Student: The target is cytochrome c-551 from Aneurinibacillus: MKKMATAGVLLMLALGMTACGGQTAKKPISSDDEVKAALQSRCVMCHGAELKGTGPNPDLTTVGSRLSKEQIKEVLQKGRNGMPGGLVKPEELEVVASYLAKQK

The starting nanobody, numbered sequentially along its chain, is: QVKLQESGGGLVQPGGSLRLSCASSVPVSSIFSMGWYRQAPGKQRELVAGILSGGRITYADSVKGRFTISRDDAKNTVFLQMNSLTTEDTAVYYCNAMLREGSLFEPYWGQGTQVTVSS

Structure prediction before any mutation:
């Protein structure tokens, strides 16, 4: 009866992880690994699960070939044609834009 | 605070179907995006399917053609219909919502519902 079904344990751990303690989610991202994680949670809804774009939402895996880092920062801050600003915190703009500018 | 409650998980045999529900404490029509993510043991959480307030839908390549996301504004609920399930679909499935709060967007997560596909 007690197979690999540790759903109870998973549930307890999931509850702990979902404690809206996502409080630490307010901590600014600062490394390329943290940027990649943020892209998977903040950008994939609009840019696709692989970030290759969807209709009017451009391919982010090549965005550095089309936009400079400074242009990417402006888009993240102010938004552009259906992409709202405010998805990236002001103190994170540099590191996120630098990461995206490297995607060619 | 926004509350998200997932339901509909369970144990199912390969080839079977399940339907997940995510009930929201606020009108789903007012939420910028809602979606389903999943996390298998030892793996990173990944997007499965998402729906924007304007109705645009996104799927992970691994689930296209098998899973369908939908929204029922009257019930304040987002659904994930999962067909043709395989053992690779075994994971905890989480509901996510993104809402504008002031000048920034904030994510909200449900507690998760376990989906187990095994013979």
């Amino acid at each position: 009866m007690k197979k690999m079904a540790t759903a109870g344990v998973l549930l307890m751990l999931a509850l702990g992880m979902t404690a809206c303690g996502g409080q630490t989610a307010k901590k600014p991202i600062s490394s390329d690994d943290e940027v990649k994680a943020a892209l998977q949670s903040r950008c994939v809804m609009c840019h696709g699960a692989e970030l290759k774009g969807t209709g009017p939402n451009p391919d982010l895996t090549t965005v550095g070939s089309r936009l400079s880092k400074e242009q990417i920062k402006e888009v993240l801050q102010k938004g552009r044609n259906g992409m709202p600003g405010g998805l990236v915190k002001p103190e994170e703009l540099e590191v996120v834009a630098s990461y995206l500018a490297k995607q060619k | 605070q926004v509350k998200l409650q997932e339901s509909g998980g369970g144990l199912v045999q390969p080839g079977g179907s399940l339907r997940l529900s995510c009930a929201s404490s606020v009108p789903v029509s007012s939420i910028f995006s809602m979606g389903w993510y999943r996390q298998a043991p030892g793996k990173q959480r990944e997007l499965v399917a998402g729906i924007l307030s304007g109705g645009r839908i996104t799927y992970a390549d691994s689930v296209k053609g098998r899973f369908t996301i939908s929204r029922d504004d009257a019930k304040n609920t987002v659904f994930l219909q999962m067909n043709s399930l395989t053992t690779e679909d075994t994971a905890v499935y989480y509901c996510n919502a993104m809402l504008r709060e002031g000048s920034l967007f904030e994510p909200y997560w449900g507690q998760g519902t376990q989906v187990t596909v095994s013979s």

Tutor: All the structures and changes in binding here come from computation, not from measurement.

Student: What happens with M34I, R56Q, T58N and L104Y together?

Tutor: This design ranks better than the start and becomes the running best. The start has no reliable pose, whereas now CDR2's Gln56 hydrogen-bonds to the target's Thr54, and Asn58 to the backbone of its Met45. In CDR3, Tyr104 lies against target residues Gly86, Val88, Lys89 and Pro90, while CDR1's Ile34 only grazes Met45. All four swaps carry forward, with no way to divide the credit.

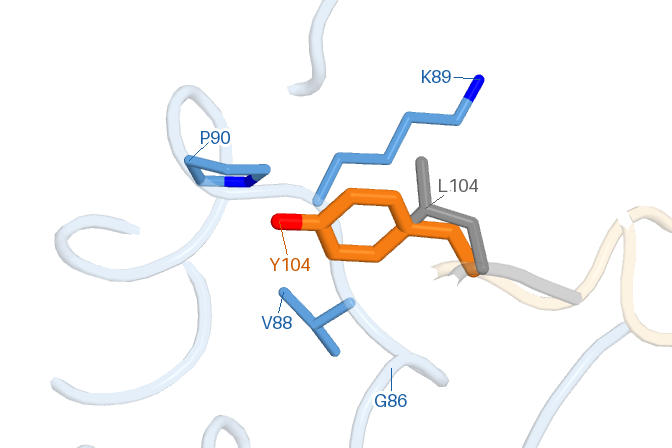
L104Y beside the target's Gly86, Val88, Lys89 and Pro90, with the old side chain gray, the new one orange and target residues blue. Only one of the repeated predictions is pictured each time, with dashes for its possible hydrogen bonds; the text counts only contacts that most of the models share.

Student: What about L52I with Y104D?

Tutor: It ranks worse, so both are dropped. CDR2's Leu52 rests on the target's Met45 and Cys46, and Tyr104 covers its Gly86 to Pro90 stretch, but the swaps leave no dependable pose. A short, charged aspartate is plausibly a poor substitute for a broad ring, though isoleucine's different branching may also matter.

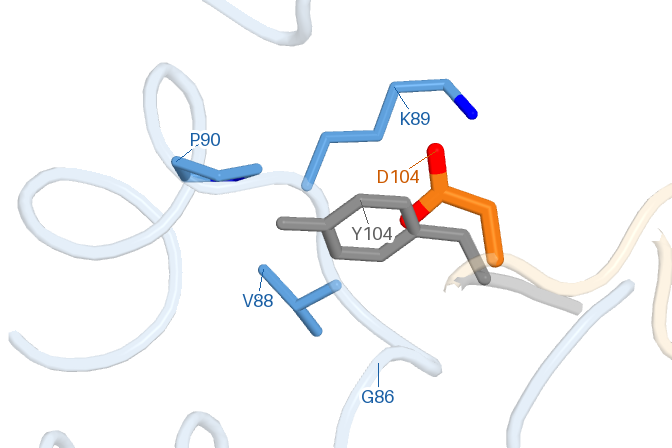
Y104D with the target's Gly86, Val88, Lys89 and Pro90.

Student: And N96Q alone?

Tutor: That is predicted to stabilize the complex, and it joins the running best. CDR3's Asn96 only brushes the target's Ser41 and Met45. Glutamine carries the same amide one carbon farther out, apparently enough to hydrogen-bond to the Ser41 backbone. The binder's Phe105 also gains a backbone hydrogen bond to target Arg42, while its Ser33 eases off Met45.

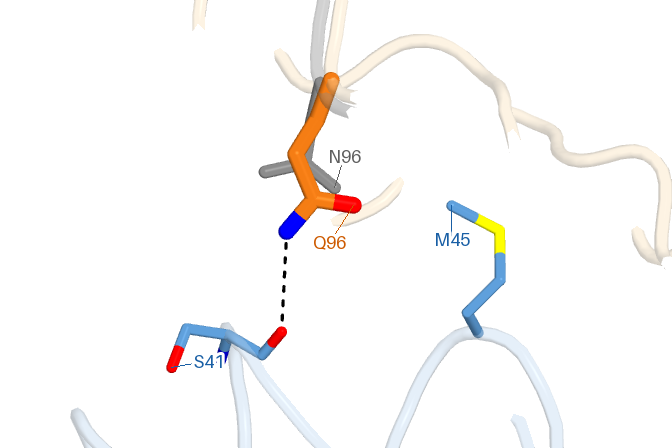
N96Q with the target's Ser41 and Met45.

Student: How do S33A and G54N fare?

Tutor: The ranking stays about the same, and neither is kept. In CDR1, Ala33 settles against the target's Met45, which serine hardly touches. Binder position 54 in CDR2 makes no lasting contact as either glycine or asparagine.

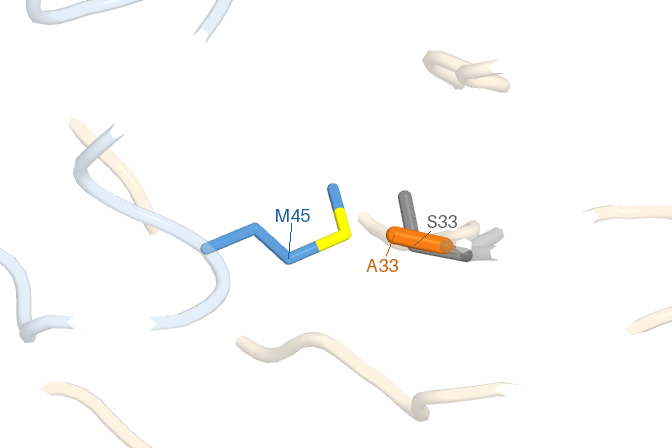
S33A with the target's Met45.

Student: What do N58Y and Q96N do?

Tutor: They are predicted to destabilize the complex and are discarded. Tyr58 leans on the target's Val44 and Met45 but lacks asparagine's hydrogen bond to the Met45 backbone, and Asn96 no longer reaches target Ser41. The binder's framework Tyr37 also loses its hold on target Gln40, Val44 and Met45. Undoing the helpful glutamine probably explains at least part of the drop.

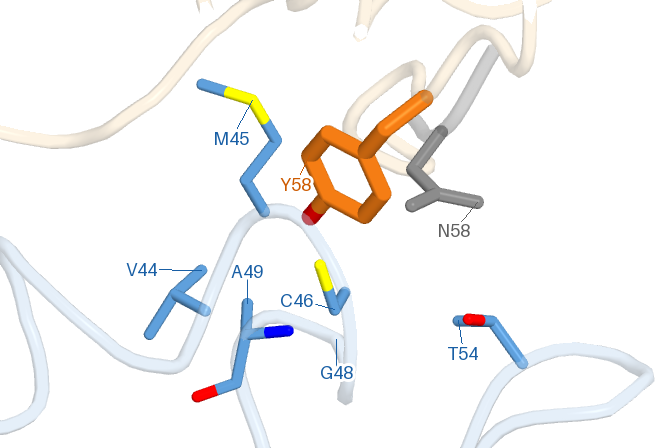
N58Y amid the target's Val44, Met45, Ala49 and Thr54.

Student: Suppose the swaps are S33L and N58F.

Tutor: The design ranks far worse, and the running best stands. No trustworthy pose remains. Phenylalanine cannot reproduce Asn58's side-chain hydrogen bonding, and leucine may crowd the space beside the target's Met45, but either explanation is an inference.

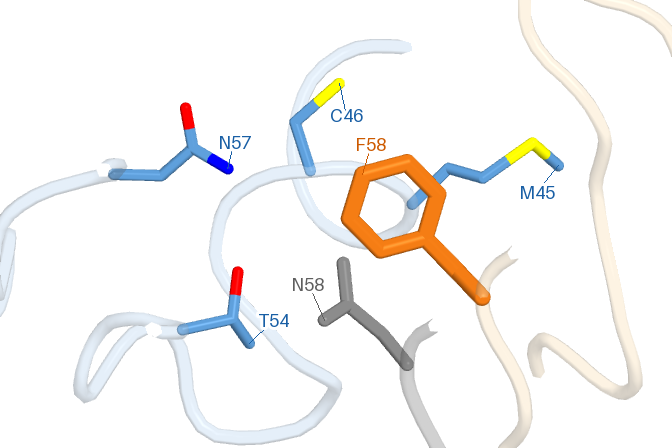
N58F with the target's Met45, Cys46, Thr54 and Asn57.

Student: How about S103H and Y104N in CDR3?

Tutor: These also rank far worse and are left behind, with no reliable pose. Ser103 only skims the target's Gly86, whereas Tyr104 spreads over its Gly86, Lys89 and Pro90. Losing that ring seems the likelier cause, although histidine's added bulk cannot be ruled out.

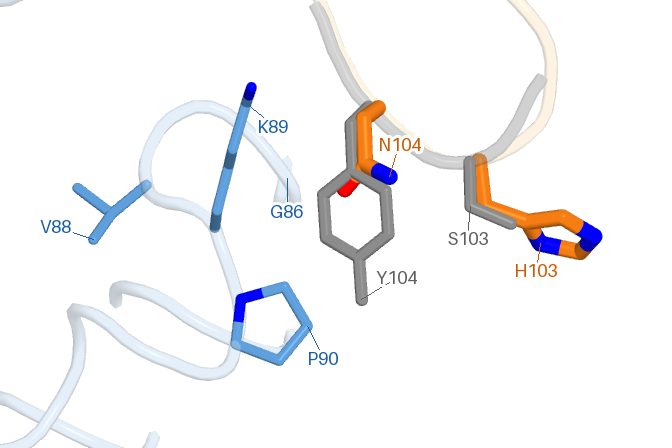
Y104N and S103H with the target's Gly86, Val88, Lys89 and Pro90.

Student: What comes of F32L with M98L?

Tutor: The pair ranks better and enters the running best. CDR1's Leu32 keeps phenylalanine's contact with the target's Pro84 and Leu87 but lets go of Cys46. CDR3's Leu98 rests on target Arg42, as methionine does. Elsewhere, the binder's Glu106 gains a salt bridge to Arg42, and its Ser33 and Tyr37 settle onto target Met45 and Gln40, respectively. The leucines may let their neighbors sit more snugly.

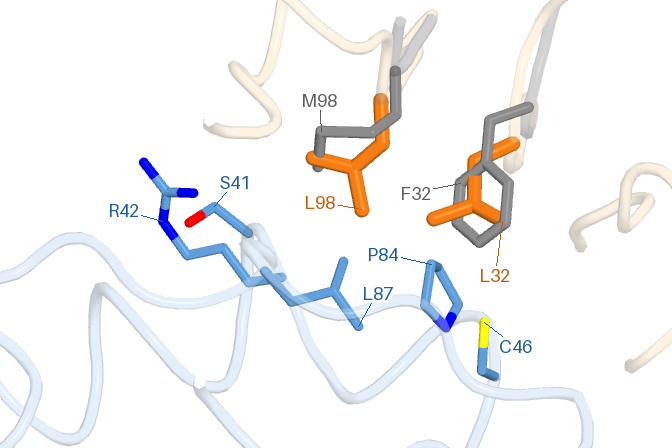
F32L and M98L with the target's Arg42, Cys46, Pro84 and Leu87.

Student: And Q96R with Y104H?

Tutor: A large destabilization is predicted, so neither stays. Arg96 still hydrogen-bonds to the target's Ser41 backbone and adds contact with Met45. The smaller His104 keeps target Lys89 and Pro90 but loses Gly86, and the binder's Glu106 stops leaning on Lys89. A positive charge near the target's Arg42 could be costly too; the contacts alone hardly account for so large a fall.

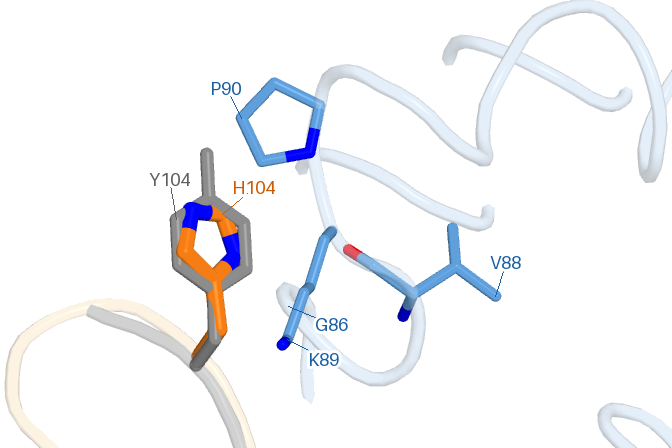
Y104H with the target's Gly86, Val88, Lys89 and Pro90.

Student: Where do L32W and S103L land?

Tutor: They rank far worse than the running best and are dropped. Trp32 trades the target's Leu87 for Cys46, and Leu103 merely grazes its Gly85 and Gly86. The binder's Glu106 loses its salt bridge to target Arg42, and Gln56 its bond to the target's Thr54 backbone. The extra bulk may push the binder out of register.

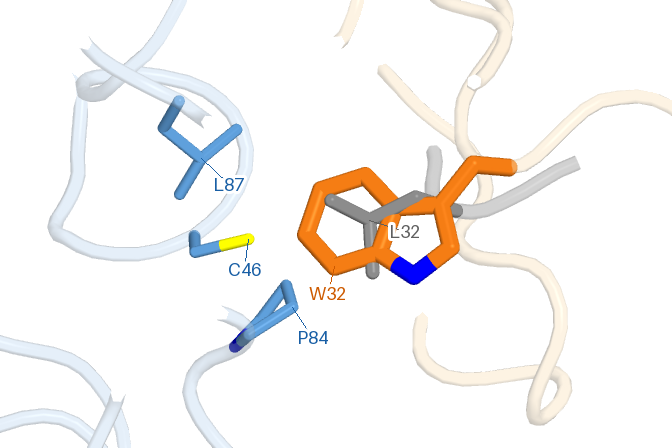
L32W with the target's Cys46, Pro84 and Leu87.

Student: What about N58Y paired with Y104F?

Tutor: This design ranks worse and is set aside. Phe104 covers the same target residues as tyrosine. Tyr58 touches the target's Gly48 and Thr54 and hydrogen-bonds to its Ala49 backbone, but gives up the bond to Met45. The binder's Leu47, Glu106 and Trp109 lose packing as well. An aromatic at 58 again accompanies a decline, though the missing hydroxyl at 104 could contribute.

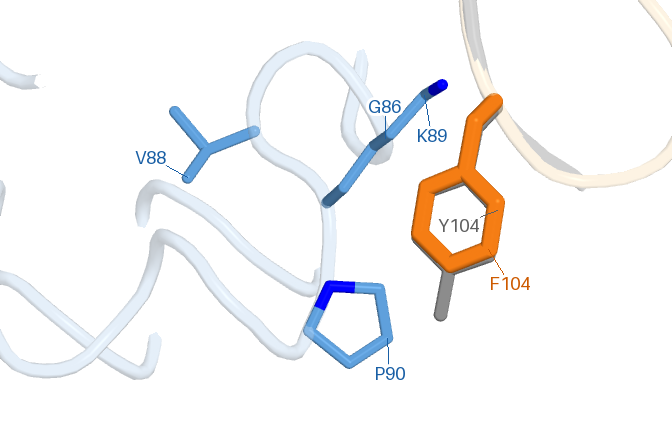
Y104F with the target's Gly86, Val88, Lys89 and Pro90.

Student: What if I34V, L98R, Y104F and F105Y come together?

Tutor: They rank far worse, and none carries forward. With no dependable pose, the cause is uncertain. One suspect is Arg98, which puts a positive charge where leucine lies against the target's Arg42. The swaps also disturb Tyr104 and Phe105, which together cover much of the target's Pro84 to Pro90 stretch.

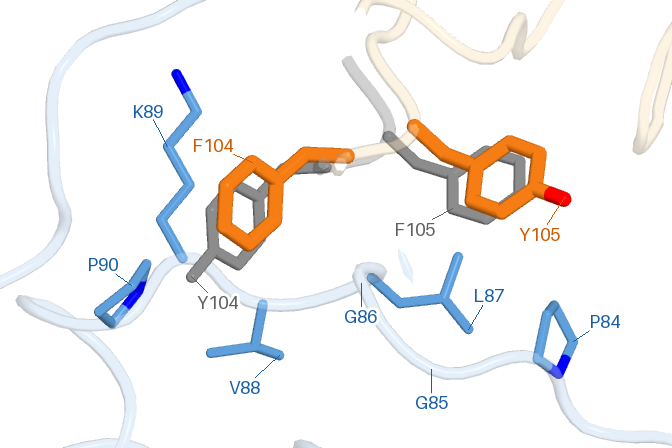
F105Y and Y104F along the target's Pro84 to Pro90.

Student: And R100S with F105L?

Tutor: The complex is predicted to be greatly destabilized, so the running best holds. CDR3's Arg100 hydrogen-bonds to the target's Gly85 backbone. Phe105 sits on target Pro84 and Leu87 while its backbone bonds to Arg42 and Gly86. Shortening both side chains leaves no reliable pose, perhaps because together they brace CDR3 against that loop.

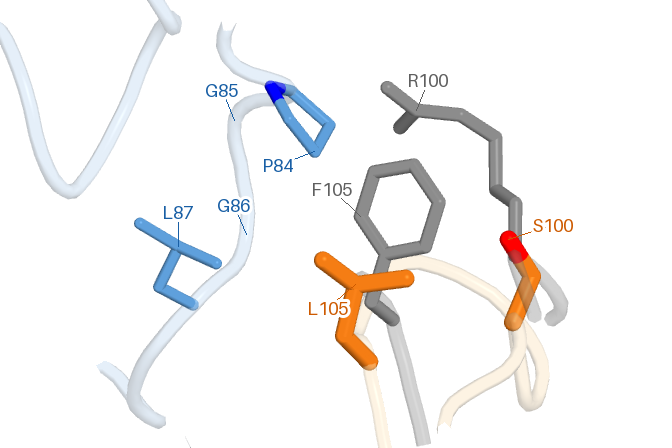
F105L and R100S with the target's Pro84, Gly85, Gly86 and Leu87.

Student: How do I51F and S103N compare?

Tutor: They rank worse and are not kept. Before and after, CDR2 position 51 scarcely touches the target's Met45, and binder position 103 scarcely touches its Gly86. The contacts don't explain this result.

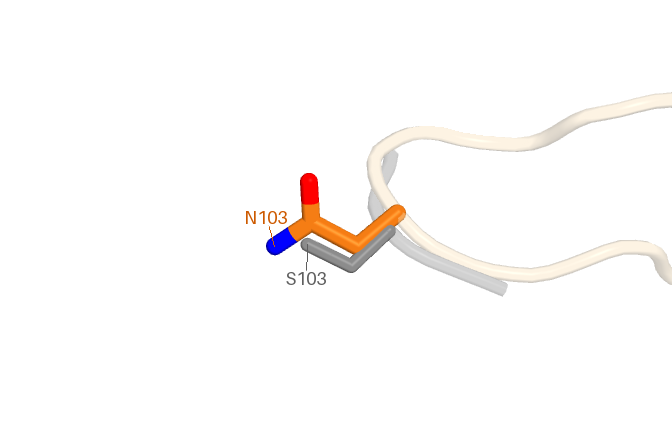
S103N, with no target residue near enough to be drawn.

Student: What does S33A do alongside G50P?

Tutor: The combination is predicted to stabilize the complex, and both join the running best. CDR2's Pro50 presses on the target's Met45, which glycine only brushes, and Ala33 keeps serine's contact there. The binder's Leu52 comes off Met45, while Leu98 gains target Leu87. Proline's nonpolar ring suits methionine and may stiffen the binder's backbone. The earlier neutral design containing S33A points toward proline, without isolating it.

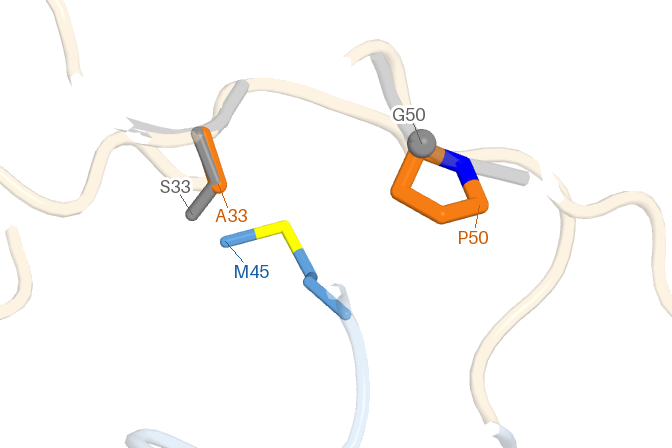
S33A and G50P with the target's Met45.

Student: What about I34L and E106P?

Tutor: That design ranks far worse and is discarded. Binder position 34 only grazes the target's Met45 either way. Glu106, however, forms salt bridges with target Arg42 and Lys89, and Pro106 makes no lasting contact. The binder's Asn58 also loses its bond to Met45, and Leu98 shifts from target Arg42 and Leu87 onto Met45. Removing the charge is the likeliest cause, though proline may also bend CDR3.

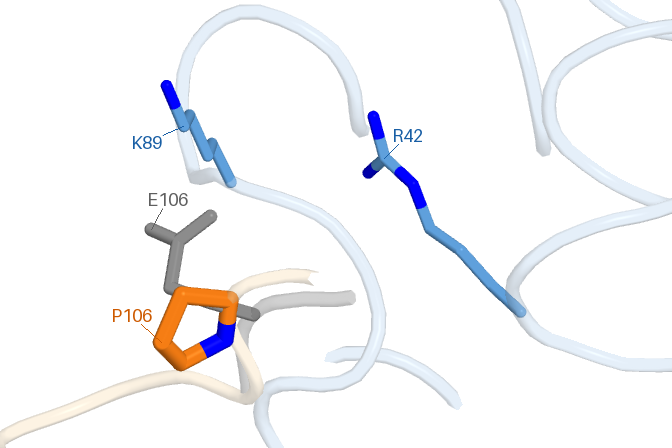
E106P with the target's Arg42 and Lys89.

Student: And Q56L with R100L?

Tutor: They are predicted to destabilize the complex, so both go. Leu56 only skims the target's Thr54, Pro56 and Asn57, without glutamine's hydrogen bond to Thr54. Leu100 loses arginine's bond to the target's Gly85 backbone, and the binder's Asn58 loses its bond to target Met45. These loop edges seem to prefer polar partners.

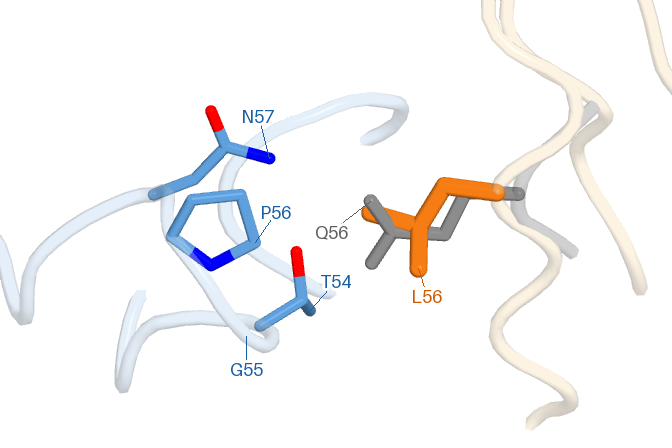
Q56L with the target's Thr54, Gly55, Pro56 and Asn57.

Student: How do L99R and F105Y turn out?

Tutor: They rank better, giving a new running best. Tyr105 preserves phenylalanine's packing on the target's Pro84 and Leu87 and its backbone bonds to Arg42 and Gly86. CDR3 position 99 has no lasting target contact as leucine or arginine, so the contacts leave the gain unexplained. Tyr105 is evidently tolerated here, which suggests it was not the main trouble in the earlier design containing it.

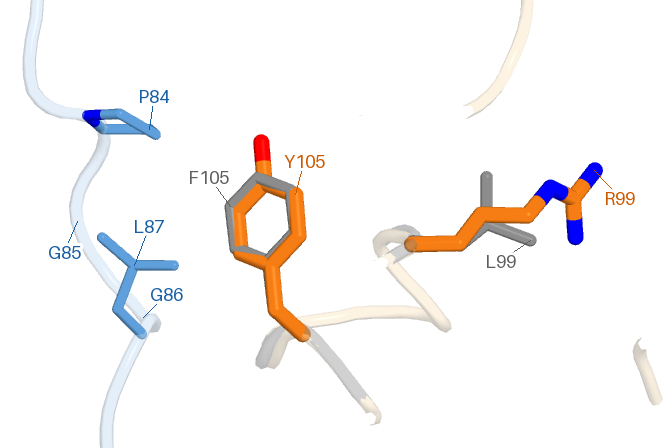
F105Y and L99R with the target's Pro84, Gly85, Gly86 and Leu87.

Student: What happens with L52F and E106D?

Tutor: The design ranks far worse, and neither is kept. Phe52 rests on the target's Cys46 just as leucine does. Asp106 keeps the salt bridge to target Lys89 but loses Arg42, probably because it is a carbon shorter. The binder's Leu98 also leaves Arg42, and Pro107 leaves target Ser41. The bulkier ring at 52 may share the blame.

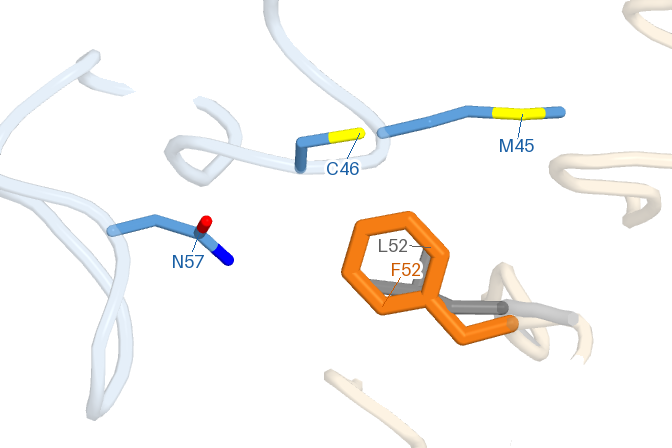
L52F with the target's Met45, Cys46 and Asn57.

Student: Which design is best overall?

Tutor: The one that adds L99R and F105Y. It also carries F32L, S33A, M34I, G50P, R56Q, T58N, N96Q, M98L and L104Y, ranks far better than the start, and has a confidently predicted interface.

Its sequence is: QVKLQESGGGLVQPGGSLRLSCASSVPVSSILAIGWYRQAPGKQRELVAPILSGGQINYADSVKGRFTISRDDAKNTVFLQMNSLTTEDTAVYYCQALRREGSYYEPYWGQGTQVTVSS

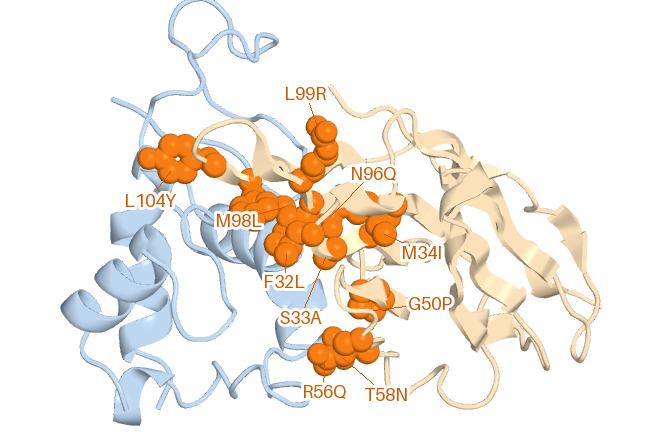
The whole final complex, with the target pale blue, the binder pale orange and side chains that differ from the start as orange spheres.

Student: So what does this target want from a binder?

Tutor: The predictions favor close nonpolar packing around the target's Met45 and Cys46, supplied by the binder's Ala33, Pro50 and Leu52 with framework Tyr37 and Leu47. Around that patch they favor amides of suitable reach: Gln56 for target Thr54, Asn58 for Thr54 and the Met45 backbone, and Gln96 for the Ser41 backbone.

Along the target's Pro84 to Pro90 stretch, they favor tyrosines at binder positions 104 and 105, leucines at 32 and 98, and Arg100 reaching the Gly85 backbone. Glu106 offers both the charge and the length to bridge target Arg42 and Lys89.

They disfavor designs with aromatics at binder position 58, smaller polar residues at 104, added bulk at 32, 33 or 103, arginine at 96 or 98, leucine at 56 or 100, or a shorter or uncharged residue at 106. Because those swaps come in combinations, each warning remains an inference.